# Editing an antibody Fv against Replication factor A protein 3

A strand leucine with a lysine close on either side was the most distinctive residue of this site on Replication factor A protein 3 from Agaricomycetes. The binder was an antibody Fv, and each candidate was compared with the reference, the best design up to that point. All gains, losses and ties were computed estimates, as were the structures, and nothing was measured.

Target sequence: MAEHVSTRVNSARLPQYVGRTVRLACKVLKLQGETALVEASDGGQVHVRLTRDANVTDTYIEVIGSVLDESTIKMMACINMGSHLNMQLVNDTIELVHDPRFMGRIF

Starting Fv: VH: QVQLVQSGAEVKKPGSSVKVSCKASGYSFSLYFIHWVRQAPGQGLEWMGIIKVRYRIRYYNQRFKGRVTITADESTSTAYMELSSLRSEDTAVYYCARQPVYNPDDVYWGQGTLVTVSS VL: DIVMTQTPLSLSVTPGQPASISCRSSQSLLIVDGSNLLHWYLQKPGQSPQLLIYKASNRFSGVPDRFSGSGSGTDFTLKISRVEAEDVGVYYCMQSLLHPLTFGQGTKLEIK

The predicted pose of the binder on its target:
């Protein structure tokens, strides 16, 4: 079985991942029916199309989903991550993972 | 003490470009966002875009349709905003403003740069 | 884009009297954590804008307590309990919920 490991991204990297599945750590700003507005680890705004079974209960979540365009993700799953998350540390980690000097070597 | 010092006033012809600088001091430049906002004479404030200096990640107001380029040079602690294909309606005071990455309650503004576009 | 509408656009106040400025947004600025992404700026004559109130009701450091902000959702108010000569300028509300960030038209405050 070829299980696909989704890449963690911030909002600025979404354009490069259109059509692919990503993981986005974010702060929920607004829930509007079947959509959510979230703030990614780099402070960028992302629109999330929620699943009907979405259980968004926390201020901070990780969205697993397919990137529809440079600012929109279609949710496949949600991991609730509590009421506080160090987004600067999260963002620094994401940028380290995407650094060409380290890509495909350690991570 | 935090300071944002912008380059001097410029007079430009339509169709040309202008590049405004914003030199920062008194804080760790890479840890903050830099916004650009403009104000036409007698008018209100208009947001142009933002740069996340550490990662050189940029967001622009689509109203400018790719005419705006925002950059930063960490070695000189200077942010830049370049506006191309200038029109007379681009005559305005251009401001840079610093914002903390994760705490938006600490914002400082530069003194403004007047750009006049006239034929 | 979120449209921000201020009223009045101009205000002339006798020194020592109160002033009140309203700001309405075209959509709710209230987010899940209970805060409102609405901020107030003052631009004094010949100066850059300066932050007065962030997240609807929090005074920025150094702002006198005669300034207060209130409201939630789409309707917000800035109040000055006793206007002083140094309060002259243009007041702007600004939303930070959606890009592009947008400002109200401004309210010019003058002393009678």
């Amino acid at each position: 079985m070829a299980e696909h490991v989704s890449t963690r991204v911030n909002s600025a990297r979404l354009p490069q991942y259109v059509g692919r599945t990503v993981r986005l750590a974010c702060k929920v700003l607004k829930l509007q029916g079947e959509t959510a507005l979230v703030e990614a680890s780099d402070g960028g705004q992302v629109h999330v199309r929620l699943t009907r079974d979405a259980n968004v209960t926390d201020t901070y979540i990780e969205v697993i989903g397919s990137v529809l365009d440079e600012s929109t993700i279609k949710m496949m799953a949600c991991i609730n991550m509590g009421s506080h998350l160090n987004m600067q540390l999260v963002n620094d980690t994401i940028e380290l993972v995407h650094d060409p000097r380290f890509m495909g070597r350690i991570f | 003490q935090v300071q944002l010092v912008q380059s001097g006033a410029e007079v430009k012809k339509p169709g040309s470009s202008v590049k405004v600088s914003c030199k920062a001091s008194g804080y760790s430049f890479s840890l903050y966002f830099i916004h650009w906002v403009r104000q036409a004479p007698g008018q209100g404030l208009e947001w142009m875009g933002i740069i996340k200096v550490r990662y050189r990640i940029r967001y622009y107001n689509q109203r400018f349709k790719g005419r705006v380029t925002i950059t930063a040079d960490e070695s000189t602690s200077t942010a830049y905003m370049e506006l191309s294909s200038l029109r007379s309606e681009d005559t305005a005071v251009y401001y840079c403003a610093r914002q903390p990455v994760y705490n938006p309650d600490d914002v400082y503004w530069g003194q403004g740069t007047l750009v006049t576009v006239s034929s | 884009d979120i449209v921000m509408t201020q009223t009045p656009l101009s205000l002339s106040v006798t020194p020592g009297q109160p002033a009140s400025i309203s700001c309405r947004s075209s959509q709710s600025l209230l987010i899940v954590d209970g805060s409102n992404l609405l901020h107030w700026y003052l631009q004094k004559p010949g100066q850059s804008p300066q932050l007065l109130i962030y997240k609807a009701s929090n005074r920025f450091s150094g702002v006198p307590d005669r300034f207060s902000g209130s409201g939630s959702g789409t309707d917000f108010t800035l109040k000055i309990s006793r206007v002083e000569a140094e309060d002259v300028g243009v007041y702007y509300c600004m939303q930070s919920l959606l890009h592009p960030l947008t400002f109200g038209q401004g309210t010019k405050l003058e002393i009678k």

Numbering ran sequentially along each chain, without an antibody numbering scheme.

## Candidate 1: heavy-chain Y55L/Y102F

These edits replaced the ring of heavy-chain Tyr55 in CDR-H2 and removed the hydroxyl of heavy-chain Tyr102 in CDR-H3. The starting Fv could not be placed reliably on the target, so the contacts of all its residues were unknown. In predicted binding, the variant underperformed the reference. Its own placement was also uncertain, leaving the loss of hydrogen-bonding hydroxyls as only a possible cause.

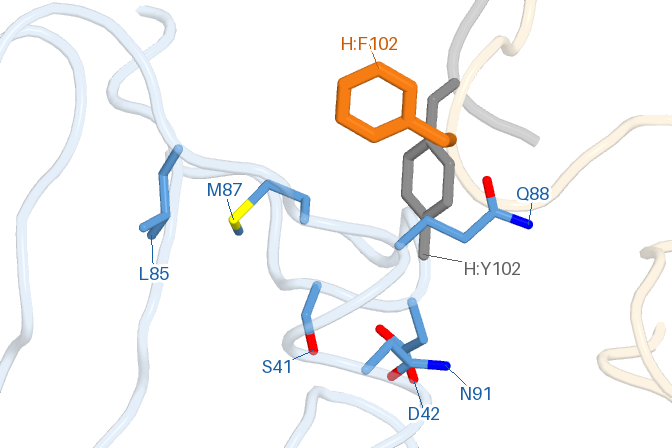
Heavy-chain Y102F is shown with target Ser41, Met87 and Gln88, with the old side chain gray, the new one orange and target residues blue. Each close-up shows one of several predicted models, with close polar atoms joined by dashes; the description keeps to bonds found in a majority of the models.

## Candidate 2: heavy-chain Y102M / light-chain S28R

Flexible methionine replaced heavy-chain Tyr102, and long, cationic arginine replaced light-chain Ser28 in CDR-L1. The prediction: a worse binder. No dependable pose emerged to show whether the lost ring or the added charge mattered.

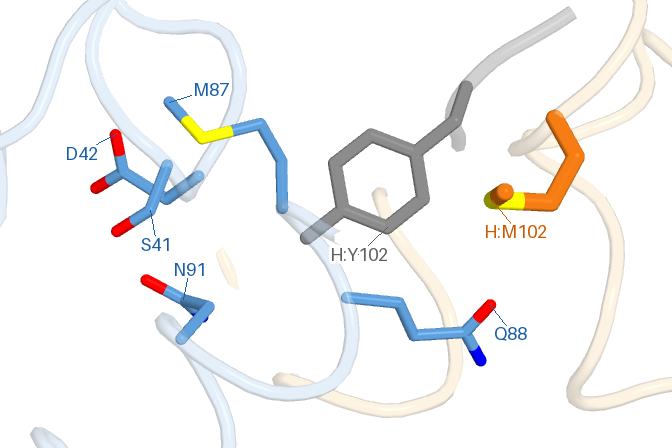
Heavy-chain Y102M is shown with target Ser41, Asp42, Met87 and Gln88.

## Candidate 3: light-chain V32L/L97S

Light-chain Val32 in CDR-L1 grew by one carbon, while light-chain Leu97 in CDR-L3 became small and polar. Modeling suggested that, upon these edits, the binder lost affinity for the target. The complex stayed ill-defined, and neither edit could be singled out.

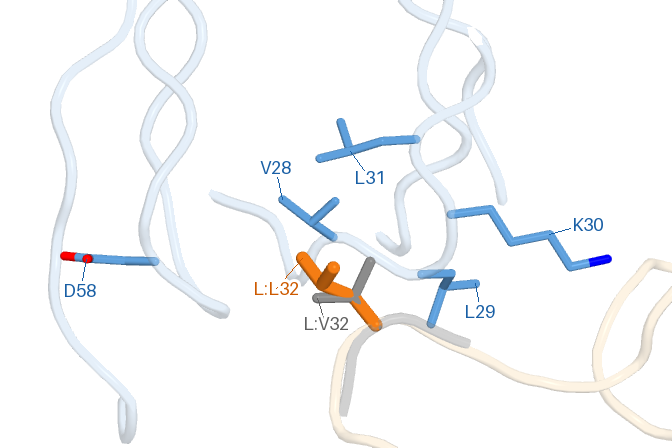
Light-chain V32L is shown with target Val28, Leu29 and Lys30.

## Candidate 4: heavy-chain Y102H / light-chain I31F

This pair gave heavy-chain position 102 a smaller, more polar ring and made light-chain Ile31 in CDR-L1 aromatic. It hurt predicted binding. There were no trustworthy contacts to explain why.

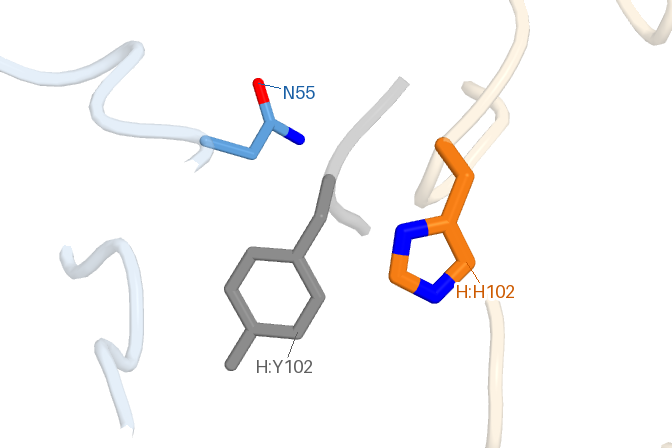
Heavy-chain Y102H is shown with target Asn55, with the old binder laid onto the new pose.

## Candidate 5: heavy-chain K52Y / light-chain Q27V

Heavy-chain Lys52 in CDR-H2 traded its charge for a ring, and light-chain Gln27 in CDR-L1 traded its amide for a branched hydrocarbon. So edited, the Fv was expected to bind less strongly. Its position on the target remained unresolved, as did the cause.

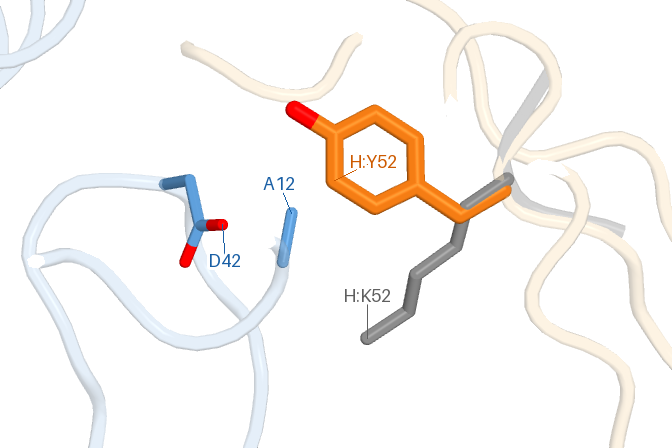
Heavy-chain K52Y is shown with target Ala12 and Asp42, with the old binder superimposed on the new pose.

## Candidate 6: light-chain I31W/V32W

Bulky tryptophans replaced neighboring light-chain Ile31 and Val32. What followed for computed binding was impairment. Adjacent indoles may have crowded CDR-L1, although the model was too uncertain to show it.

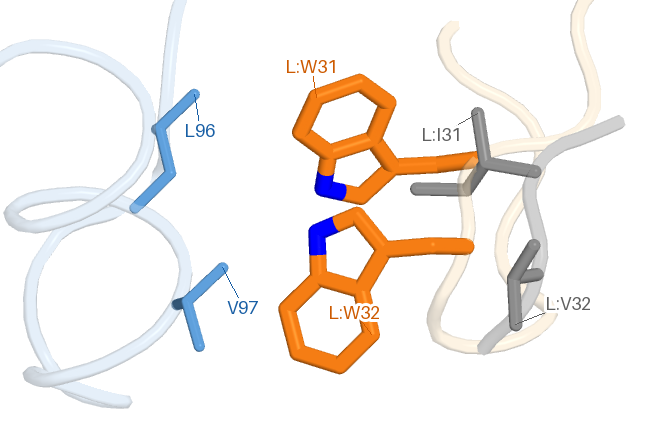
Light-chain I31W/V32W is shown with target Leu96 and Val97, with the old binder laid onto the new pose.

## Candidate 7: light-chain L97N

Light-chain Leu97 became asparagine, similar in size but polar. The variant's predicted binding fell short of the reference's, again without a settled pose. Both candidates with a polar residue here had lost ground, and this one isolated the position, suggesting a preference for a nonpolar side chain.

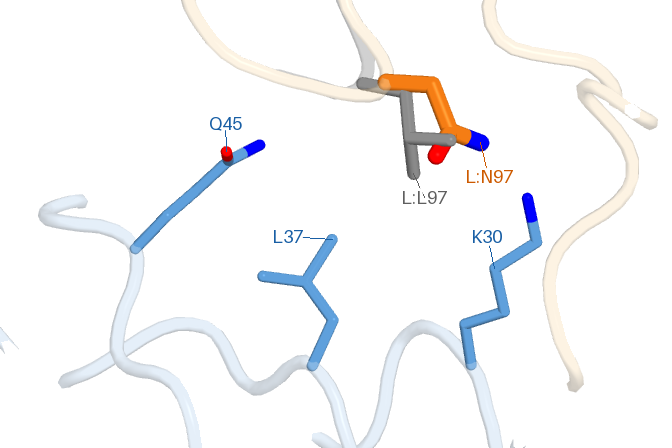
Light-chain L97N is shown with target Lys30, Leu37 and Gln45.

## Candidate 8: heavy-chain Y59V/Y102I

Heavy-chain Tyr59 in CDR-H2 and Tyr102 both gave way to beta-branched aliphatic residues. The computed result: a weaker binder. Lost aromatic surface was a plausible cost, but no reliable interface was available to check.

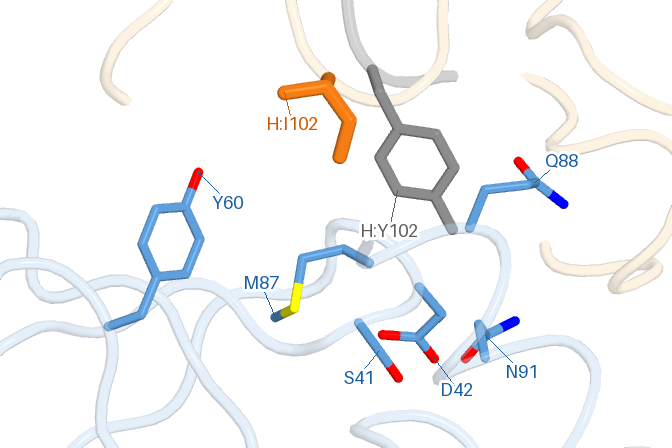
Heavy-chain Y102I is shown with target Ser41, Tyr60, Met87 and Gln88.

## Candidate 9: heavy-chain R54Y/Y55F

In CDR-H2, heavy-chain Arg54 exchanged its charge for a ring, and adjacent Tyr55 shed its hydroxyl. Modeling indicated that affinity fell. The less polar loop had fewer ways to pair with the target, though the uncertain pose left that explanation speculative.

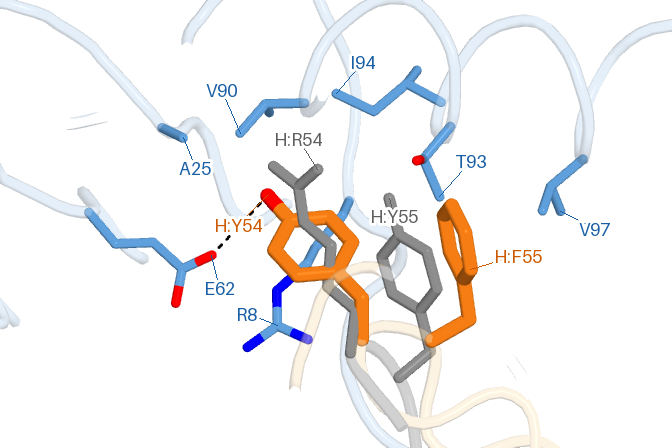
Heavy-chain R54Y/Y55F is shown with target Arg8, Glu62 and Ile94, with the old binder superimposed on the new pose.

## Candidate 10: heavy-chain K52N/R54K

Next came a neutral amide in place of heavy-chain Lys52, and lysine in place of heavy-chain Arg54. Together they hurt predicted binding. Contacts could not be assigned, nor the edits' effects separated, and the starting Fv remained the reference.

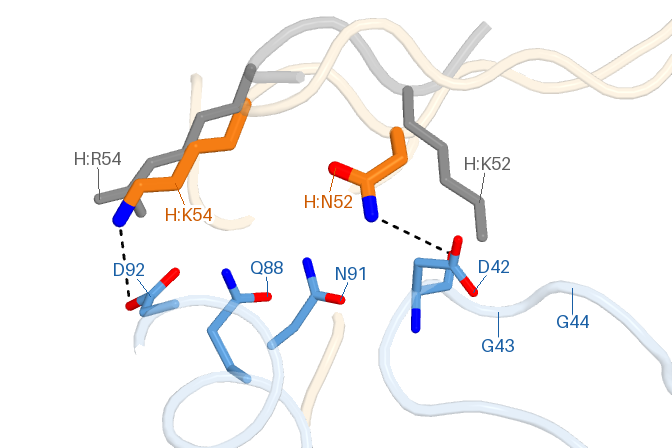
Heavy-chain K52N/R54K is shown with target Asp42, Gly43 and Asp92.

## Candidate 11: light-chain L101E

Hydrophobic light-chain Leu101 in CDR-L3 became negatively charged glutamate. With this edit, the Fv was expected to bind more strongly, and it became the reference.

The complex now had a definite pose, yet light-chain Glu101 made no persistent contact with the target. Direct contacts therefore did not explain the gain. An indirect effect on loop shape or on the pairing of the antibody chains was possible.

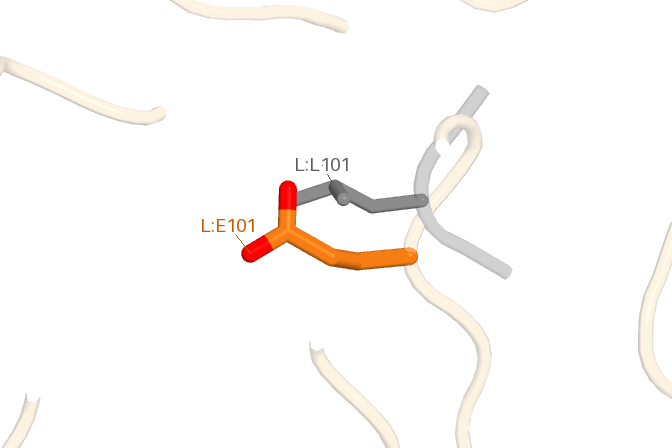
Light-chain L101E is shown with no target residue close enough to draw.

## Candidate 12: heavy-chain K52Y / light-chain I31E

Tyrosine replaced heavy-chain Lys52, which had hydrogen-bonded to the backbone of target Asp42 and Gly43. Glutamate replaced light-chain Ile31, which had rested against target Leu29. What followed for predicted binding was severe impairment.

The Fv could no longer be placed reliably. A carboxylate is a poor partner for leucine, and a rigid ring may have fitted badly against the target backbone. Either could have accounted for the loss.

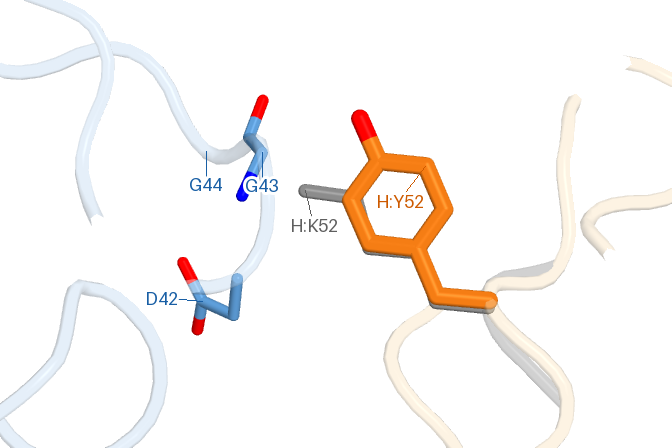
Heavy-chain K52Y is shown with target Asp42, Gly43 and Gly44, with the variant laid onto the earlier design's pose.

## Candidate 13: heavy-chain L31S/Y102M

Serine replaced heavy-chain Leu31 in CDR-H1, which had only grazed target Gln88. Methionine replaced heavy-chain Tyr102, which had hydrogen-bonded to the backbone of target Ser41 and lain against Ser41, Met87 and Gln88. The variant underperformed the reference in modeled binding.

Its pose became uncertain. Tyrosine had spanned a target loop and helix, offering both a flat ring and a hydroxyl. Phenylalanine, histidine, isoleucine and methionine all lack that combination, which fitted their outcomes, although each had been tried only alongside another edit.

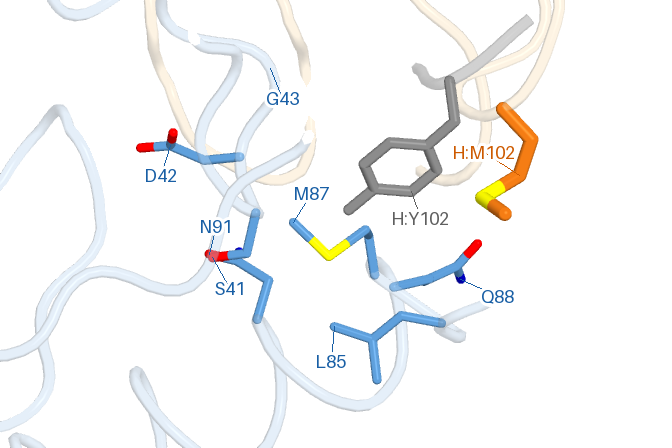
Heavy-chain Y102M is shown with target Ser41, Met87, Gln88 and Asn91.

## Candidate 14: heavy-chain L31Y/F33Y

Tyrosines went into CDR-H1, where heavy-chain Leu31 had brushed target Gln88 and heavy-chain Phe33 had lightly touched target Asp42 and Gly43. The prediction: essentially no change in binding.

Both tyrosines kept the same marginal contacts, suggesting that there was room for the added groups but little for them to engage. The edits were not carried forward.

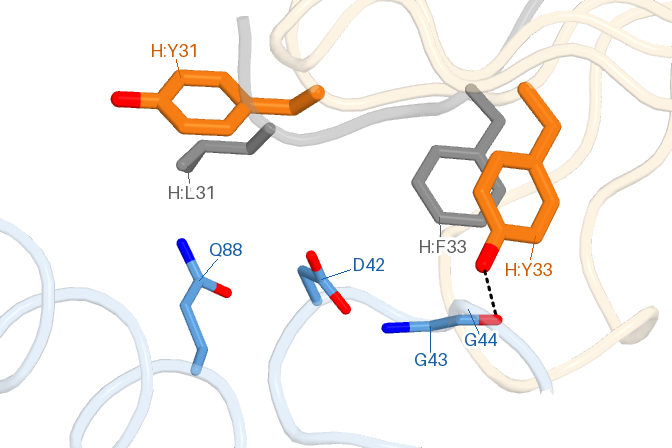
Heavy-chain L31Y/F33Y is shown with target Asp42, Gly43 and Gln88.

## Candidate 15: heavy-chain K52N/R56G

Asparagine replaced heavy-chain Lys52, the hydrogen-bond partner of the target backbone at Asp42 and Gly43. Glycine replaced heavy-chain Arg56, also in CDR-H2, which had no lasting target contact. Modeling suggested that the binder gained affinity, and both edits entered the reference.

Heavy-chain Asn52 kept the backbone hydrogen bond to target Asp42 but not to Gly43. Elsewhere, heavy-chain Tyr55 shifted its packing from target Asn91 to Ala12, and light-chain Leu30 gained a hydrogen bond from its backbone to target Lys30.

Changes in both chains suggested that the Fv had resettled, perhaps helped by the shorter amide or by glycine's backbone freedom. Neither edit could take the credit alone, especially as K52N had fared worse when paired with heavy-chain R54K in the starting Fv.

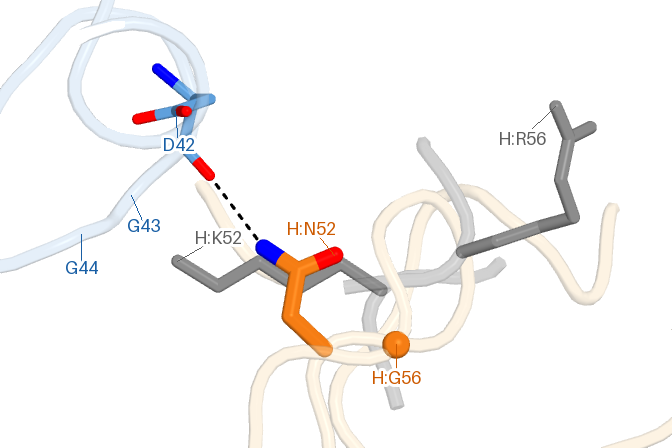
Heavy-chain K52N/R56G is shown with target Asp42, Gly43 and Gly44.

## Candidate 16: light-chain I31F

This edit put phenylalanine in place of light-chain Ile31, which had sat against target Leu29. It hurt predicted binding badly, and the pose lost its definition.

Because the side chain stayed hydrophobic, shape was the likely issue. A broad ring may not have fitted where compact isoleucine met the target strand. The earlier losses with phenylalanine, tryptophan and glutamate, all in paired edits, agreed with a need for both modest size and nonpolar character.

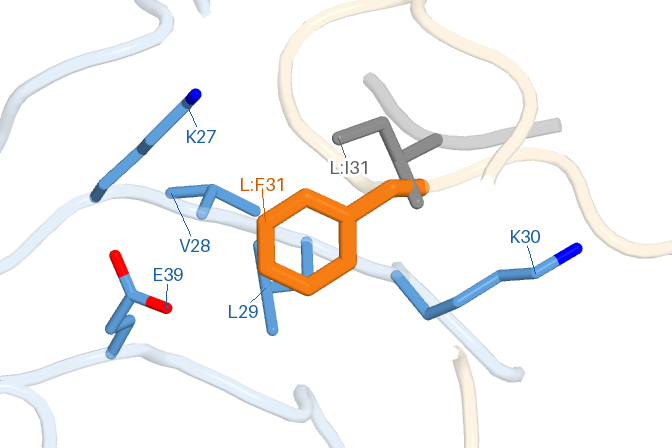
Light-chain I31F is shown with target Lys27, Leu29 and Lys30, with the variant laid onto the earlier design's pose.

## Candidate 17: heavy-chain Y32S/I57T

Serine replaced heavy-chain Tyr32 in CDR-H1, which had made no consistent target contact. Threonine replaced heavy-chain Ile57 in CDR-H2, which had leaned on target Ala12. So edited, the Fv was expected to bind far more strongly, and it became the reference.

Heavy-chain Ser32 still did not engage the target, and heavy-chain Thr57 only skimmed target Ala12, so the contacts did not explain the large gain. Smaller polar residues may have eased loop strain or reduced exposed hydrophobic surface, but their separate contributions were unknown.

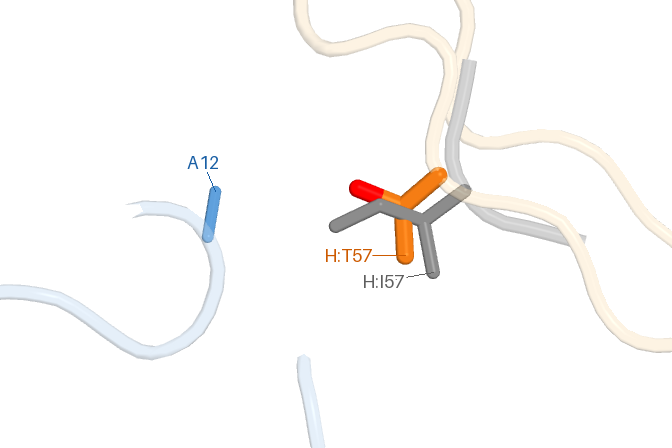
Heavy-chain I57T is shown with target Ala12.

## Candidate 18: light-chain D33N

Asparagine replaced light-chain Asp33 in CDR-L1, which had lain against target Lys27 and formed a salt bridge with it. What followed for computed binding was a large impairment, and the edit was dropped.

No reliable pose remained. Asparagine preserves aspartate's approximate shape while removing its charge, so this single edit pointed to the salt bridge as an important anchor.

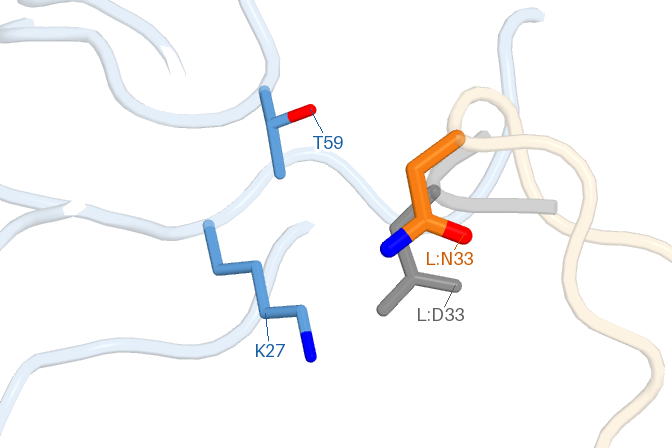
Light-chain D33N is shown with target Lys27 and Thr59.

## The final design: light-chain L101E and heavy-chain Y32S/K52N/R56G/I57T

Candidate 17 was the best overall, with far better predicted binding than the start and a confidently modeled interface.

Final Fv: VH: QVQLVQSGAEVKKPGSSVKVSCKASGYSFSLSFIHWVRQAPGQGLEWMGIINVRYGTRYYNQRFKGRVTITADESTSTAYMELSSLRSEDTAVYYCARQPVYNPDDVYWGQGTLVTVSS VL: DIVMTQTPLSLSVTPGQPASISCRSSQSLLIVDGSNLLHWYLQKPGQSPQLLIYKASNRFSGVPDRFSGSGSGTDFTLKISRVEAEDVGVYYCMQSLLHPETFGQGTKLEIK

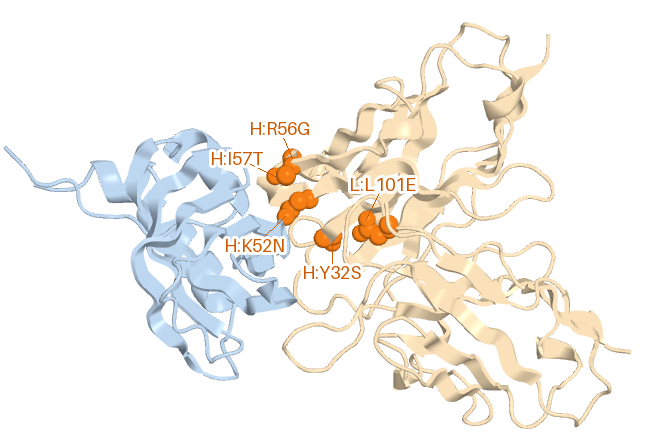
The whole final complex is shown with the target pale blue, the binder pale orange and side chains that differ from the start as orange spheres.

## What this target wanted from a binder

Along the target strand, the predictions favored compact hydrophobic residues next to an acid. Light-chain Ile31 met target Leu29, and light-chain Asp33 paired with target Lys27, with single edits supporting both choices. Light-chain Val32 covered target Val28 and Leu29 and bonded backbone to backbone with Leu29. Light-chain Ser28 and the Leu30 backbone hydrogen-bonded to target Lys30. Nonpolar light-chain Leu97 lay against that same lysine, while its backbone bonded to target Gln45.

Across the target's loops and helices, the predictions favored tyrosines and other hydrogen-bonding side chains. Heavy-chain Tyr102 linked target Ser41 with Met87 and Gln88, and heavy-chain Tyr55 hydrogen-bonded to target Asn10, Asn91 and Glu95. Heavy-chain Arg54 formed a salt bridge with target Asp92, heavy-chain Asn52 bonded to the target Asp42 backbone, and heavy-chain Phe33 rested on target Gly43. These preferences were less certain, since they came from the final model and paired edits.

Where contact was faint or absent, the predictions favored glutamate at light-chain position 101 and designs with small residues at heavy-chain positions 32, 56 and 57. They argued against an aromatic ring at light-chain position 31, neutralizing light-chain Asp33, making light-chain Leu97 polar and, more tentatively, replacing heavy-chain Tyr55 or Tyr102.